# A nanobody against a Terrabacteria ribonuclease domain

The starting design is a nanobody modelled against a helix and the C-terminal strand of its target, a ribonuclease domain-containing protein from the Terrabacteria group.

Target sequence: MPIDEERALLDSLKHVDDGTIPNGNLSRRWAIPFRNRYGDLPSGSYREYRVAPPLGITNAGPRRIVKNIDTGEVYYTWTHYEDAGEPAFVRIR

Starting nanobody: DVQLVESGGGLVQAGGSLRVSCAASGRSLSTATVGWFRQAPGKEREFVAAIIVRFGSTYYADSVKGRFTISRDSAKNTVYLQMNSLKPEDTAVYYCAAVPGLLLGEYYKPEEYDYWGQGTQVTVSS

In CDR1, binder T31 rests on target W78 and V90. CDR2 meets the helix around E5, E6 and L9, while CDR3 spans target L9, L10 and the strand from V90 to I92. Numbering is sequential along each chain, with no antibody scheme.

All structures and effects here come from computation, and none has been measured by experiment. Each candidate adds mutations to the running best, initially the starting design. Mutations always name binder residues.

## CDR2 and the neighbouring loops

Q: Binder S57 hydrogen-bonds to target E6. Which better describes the S57G variant: a stronger predicted binder than the running best, or a weaker one?

A: A weaker one, and the model cannot place it with confidence. Glycine has no hydroxyl to offer E6 and may also loosen the loop.

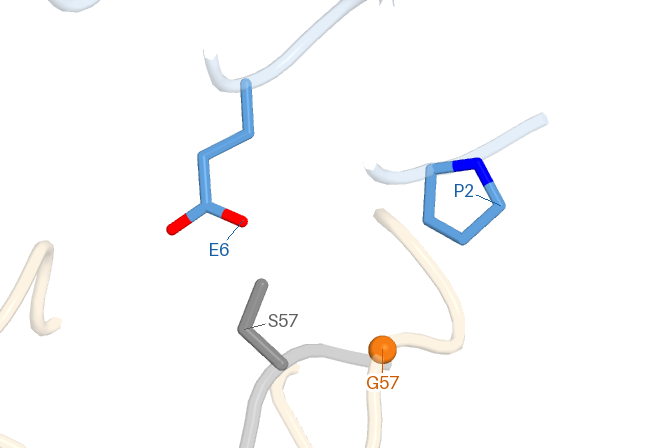
S57G near target P2 and E6, with the old side chain in gray, the new one in orange and target residues in blue. These views use one predicted model apiece and draw its polar contacts as dashes; the text goes by what most predictions agree on, which may be fewer bonds.

Q: Binder I52 only grazes target E6, while L102 lies against V90 and shares a backbone hydrogen bond with R91. Would I52Y/L102F be predicted to bind better or worse than the running best?

A: Far worse, with no reliable binding position. Either aromatic ring could crowd the interface, but their effects cannot be separated.

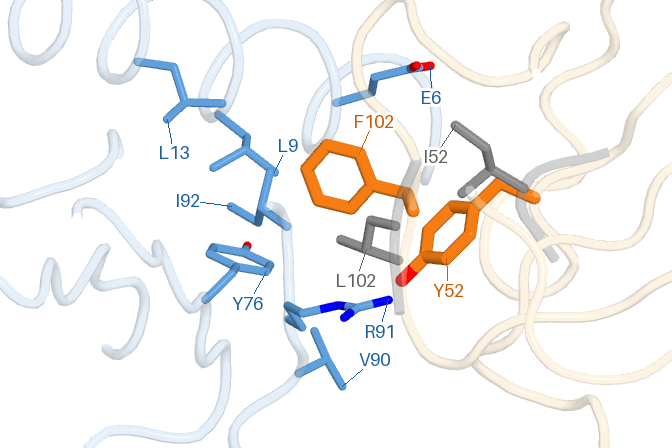
I52Y/L102F laid onto the earlier design's pose, with target E6, V90, R91 and I92.

Q: Binder T31 touches target W78 and V90, R54 touches W78 and forms a salt bridge with E5, and L102 sits on the strand. Is T31I/R54P/L102F a predicted gain in affinity?

A: No, predicted affinity falls sharply and the pose is uncertain. Proline may distort CDR2, and L102F is again present, but no single cause is isolated.

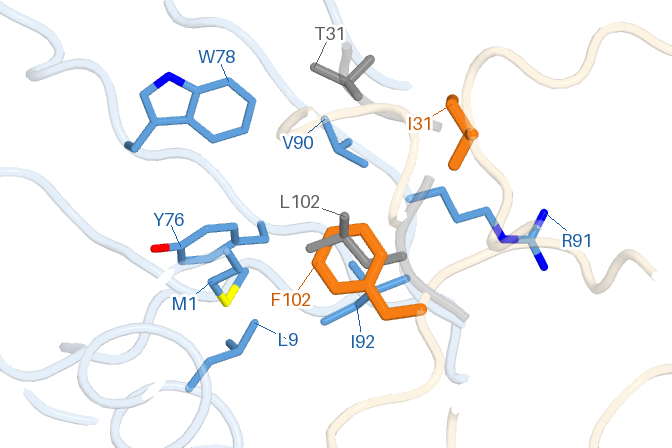
T31I and L102F near target W78, V90 and R91.

## The hydrophobic contacts of CDR2 and CDR3

Q: Binder L102 covers target V90, and L104 nestles against L9, L10 and I92. Is L102G/L104M a stronger or a weaker predicted binder than the running best?

A: A much weaker one, without a dependable pose. Glycine probably leaves a gap over V90, though the flexible methionine may contribute too.

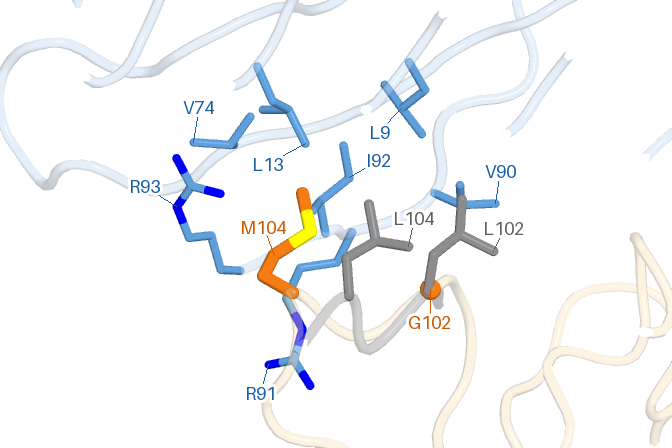
L102G/L104M overlaid on the earlier pose, with target L9, V90 and I92.

Q: Binder F55 lies across target P2, E5, E6 and L9. Would F55R be expected to bind better or worse than the running best?

A: Far worse, and no convincing complex emerges. Although two glutamates are close, a flexible, charged arginine apparently cannot replace the ring's broad nonpolar face.

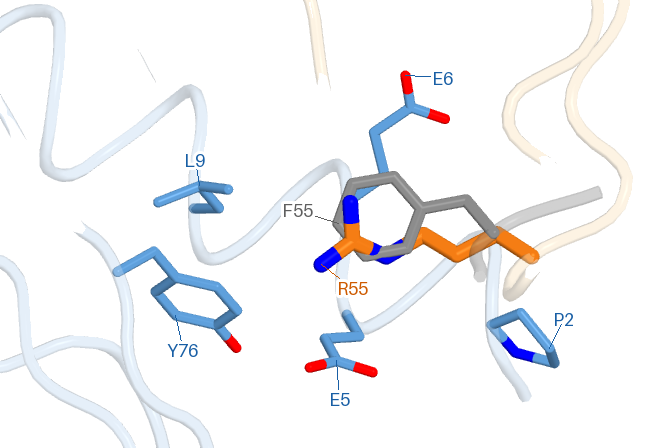
F55R overlaid on the earlier pose, with target P2, E5, E6 and L9.

Q: Binder R54 pairs with target E5, L102 touches V90, and L104 meets L9, L10 and I92. Does R54T/L102V/L104G raise predicted affinity?

A: No, it reduces it greatly, leaving the binding position in doubt. All three side chains shrink, so lost packing is a plausible shared cause.

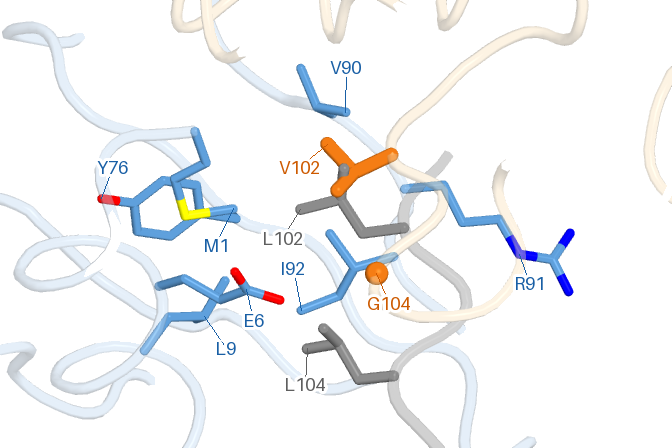
L102V and L104G near target L9, V90 and I92.

Q: Binder R54 both bridges to target E5 and leans on W78. Which describes R54L: a stronger predicted binder than the running best, or a weaker one?

A: Neither; it is predicted to bind about equally and is not kept. Leucine loses the salt bridge but touches target Y76 and W78, while binder F55 gains Y76 and L104 gains E6. The added packing may offset the lost charge pair.

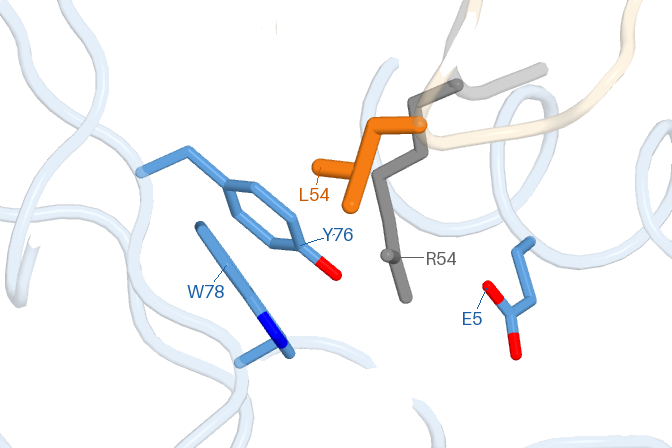
R54L with target E5, Y76 and W78.

Q: The ring of binder F55 covers target P2, E5, E6 and L9. Would F55I be predicted to bind better or worse than the running best?

A: Far worse, with no trustworthy pose. Hydrophobicity alone seems insufficient here, perhaps because branched isoleucine cannot lie across the helix as a flat ring does.

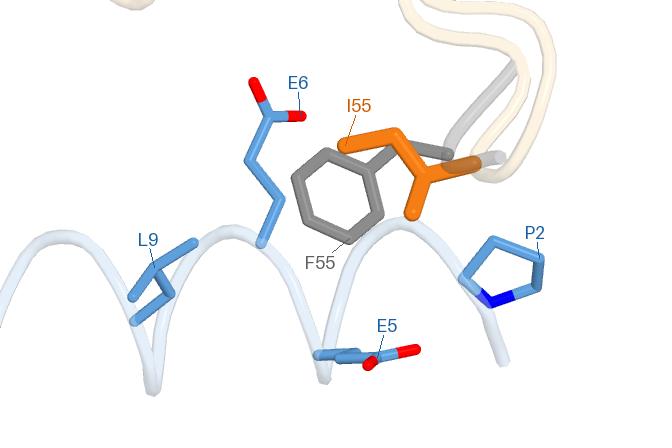
F55I overlaid on the earlier pose, with target P2, E5, E6 and L9.

Q: Binder L104 contacts target L9, L10 and I92. Is L104F predicted to be a gain-of-affinity mutation?

A: Yes, predicted affinity improves, and this candidate becomes the running best. Phenylalanine keeps all three contacts and also reaches target E6. Fuller coverage of the helix probably outweighs the loss of a hydrogen bond between binder Y59 and E6.

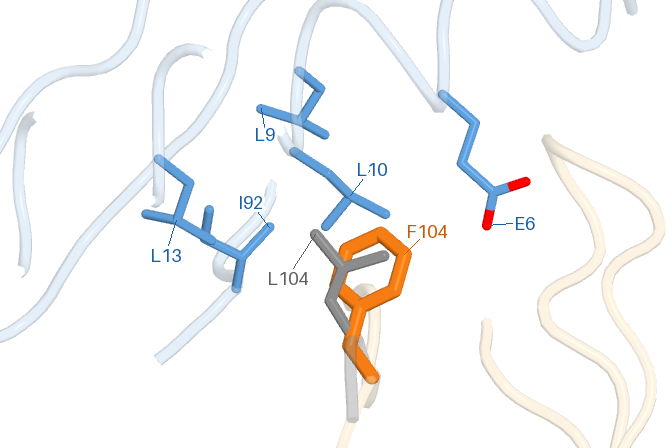
L104F with target E6, L9, L10 and I92.

Q: Binder L102 rests on target V90, with its backbone bonded to R91. Is L102I a stronger or a weaker predicted binder than the running best?

A: Neither; the prediction is about the same, so L102 stays. Isoleucine preserves both contacts and adds target I92, while binder Y59 regains its bond to E6 and F104 reaches L13. The site seems to accept either isomer, and the extra contacts bring no clear benefit.

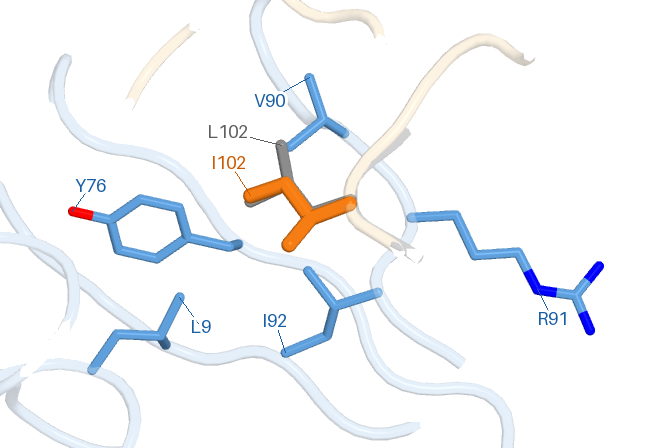
L102I with target V90, R91 and I92.

## Polar and aromatic positions around the helix and strand

Q: Binder R54 contacts target E5 and W78, G101 skims V90 and R91, and L102 lies along the strand. Would R54E/G101P/L102I be expected to bind better or worse than the running best?

A: Far worse, and its placement is unreliable. L102I was tolerated alone, so suspicion falls on a glutamate repelling target E5, a proline constraining CDR3, or both.

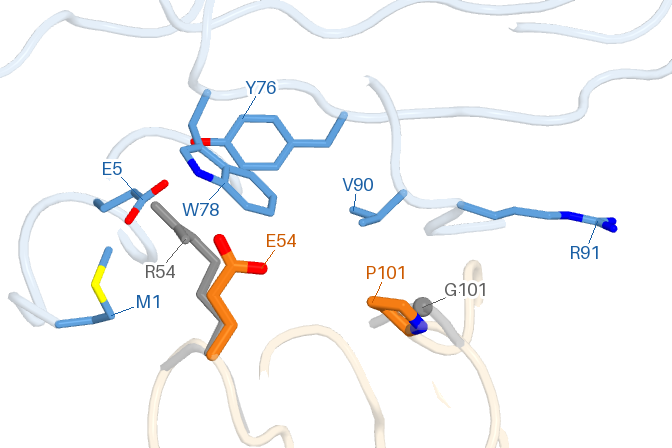
R54E and G101P overlaid on the earlier pose, with target E5, W78, V90 and R91.

Q: Binder R54 engages target E5 and W78, whereas Y59 now only brushes E6. Does R54V/Y59R improve predicted affinity?

A: No, it lowers it substantially. V54 keeps only target W78, R59 forms a salt bridge with E6, and binder F55 gains Y76. Valine may be too short to compensate for the lost E5 bridge as leucine seemed to, but neither mutation is tested alone.

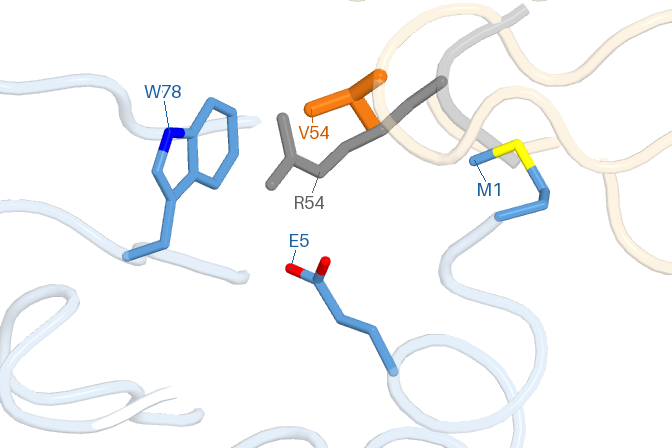
R54V with target E5 and W78.

Q: Binder F55 now rests on target E5, E6 and L9, and S57 hydrogen-bonds to E6. Is F55H/S57M a stronger or a weaker predicted binder than the running best?

A: A far weaker one, with no settled pose. Histidine is smaller and more polar than phenylalanine, and methionine lacks serine's hydroxyl. Either loss could matter.

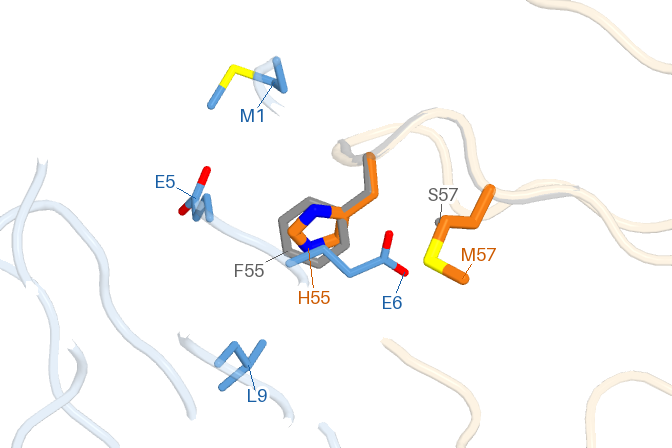
F55H/S57M overlaid on the earlier pose, with target E5, E6 and L9.

Q: Binder Y59 makes only glancing contact with target E6, as G101 does with V90 and R91. Would Y59K/G101E be predicted to bind better or worse than the running best?

A: Better, and both mutations join L104F in the running best. K59 has no lasting target contact, E101 lies against target R91, and binder L102 gains Y76. Each new charge may suit its oppositely charged surroundings, although neither forms a salt bridge and the credit cannot be divided.

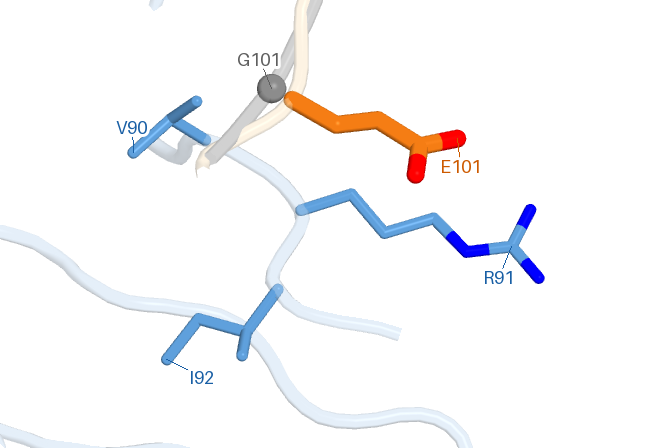
G101E with target V90, R91 and I92.

Q: Binder F55 still covers target E5, E6 and L9. Is F55L a predicted gain-of-affinity mutation?

A: No, predicted affinity drops steeply. Leucine keeps target E5 and E6 but loses L9, suggesting that the ring's reach matters. Binder R54 also comes near the like-charged target R63, and a new salt bridge from binder K59 to E6 does not rescue the candidate.

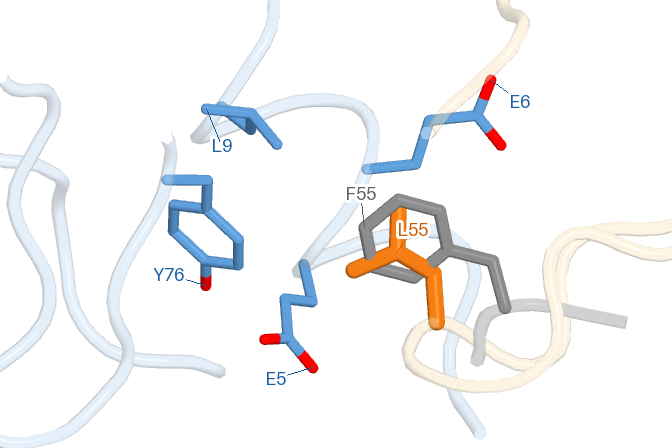
F55L with target E5, E6, L9 and Y76.

## CDR3 beside the C-terminal strand

Q: Binder L102 touches target Y76 and V90 and bonds to the R91 backbone, F104 covers E6, L9, L10 and I92, and E106 has no stable contact. Is L102I/F104I/E106L a stronger or a weaker predicted binder than the running best?

A: A stronger one, and it becomes the running best. I102 touches target V90 and I92, I104 touches L10 and I92, and both make backbone hydrogen bonds with target R93, while the R91 bond persists. Binder L103 and L106 lie against R93, E101 forms a salt bridge with it, and E112 adds a hydrogen bond involving the backbone.

Securing the target's terminal residue probably outweighs the reduced helix contact. Isoleucine's preference for extended backbones may help, but L102I alone was neutral earlier, and no single mutation can be credited.

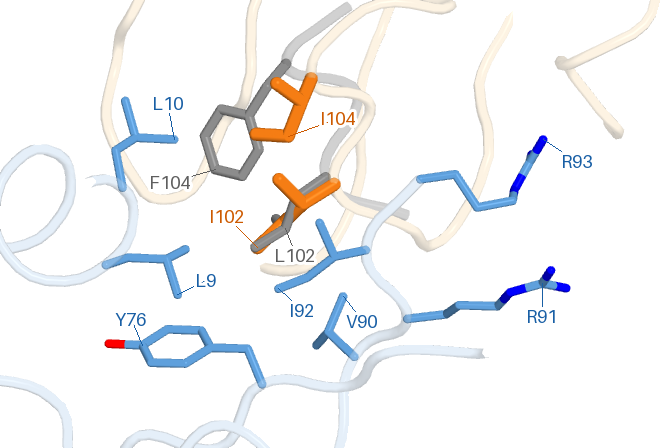
L102I and F104I with target L10, V90, R91, I92 and R93.

## What the target wants from a binder

The best design overall carries Y59K/G101E/L102I/L104I/E106L relative to the start. It is predicted to bind far better than the starting design, with a confidently modelled interface.

Final nanobody: DVQLVESGGGLVQAGGSLRVSCAASGRSLSTATVGWFRQAPGKEREFVAAIIVRFGSTKYADSVKGRFTISRDSAKNTVYLQMNSLKPEDTAVYYCAAVPEILIGLYYKPEEYDYWGQGTQVTVSS

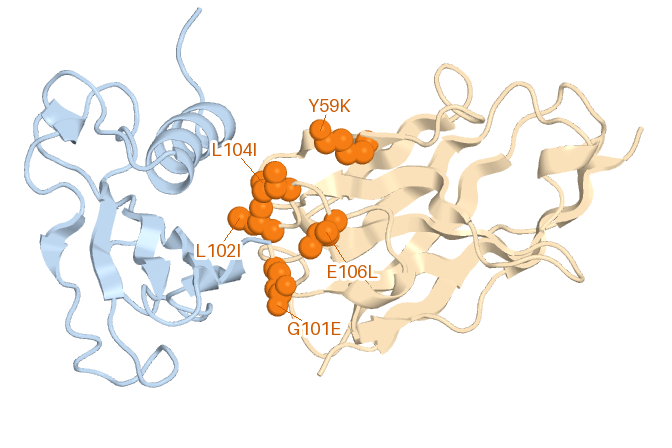
The final complex, with the target in pale blue, the binder in pale orange and side chains that differ from the start as orange spheres.

At the target's helix, the predictions favor phenylalanine at binder position 55 over E5, E6 and L9, and serine at 57 bonding to E6. Position 54 suits arginine, which reaches both E5 and W78, although leucine does about as well. In CDR1, S30 bonds to target E86 and T31 covers W78 and V90, but neither is probed alone.

Along the strand, they favor leucine or isoleucine at binder 102 and a sizeable hydrophobic residue at 104, where phenylalanine helps alone and isoleucine works in combination. In the best model, CDR3 pairs with the backbone of target R91 and R93, and surrounds R93 with acidic E101 and E112 and nonpolar L103 and L106.

The predictions argue against replacing F55 or removing the S57 hydroxyl. Glycine at 102 or 104, phenylalanine at 102, proline at 54 or 101, and glutamate at 54 also call for caution, though each appears only alongside other mutations. A new salt bridge to target E6 is no guarantee of improvement, since both candidates that gain one are predicted to bind far worse.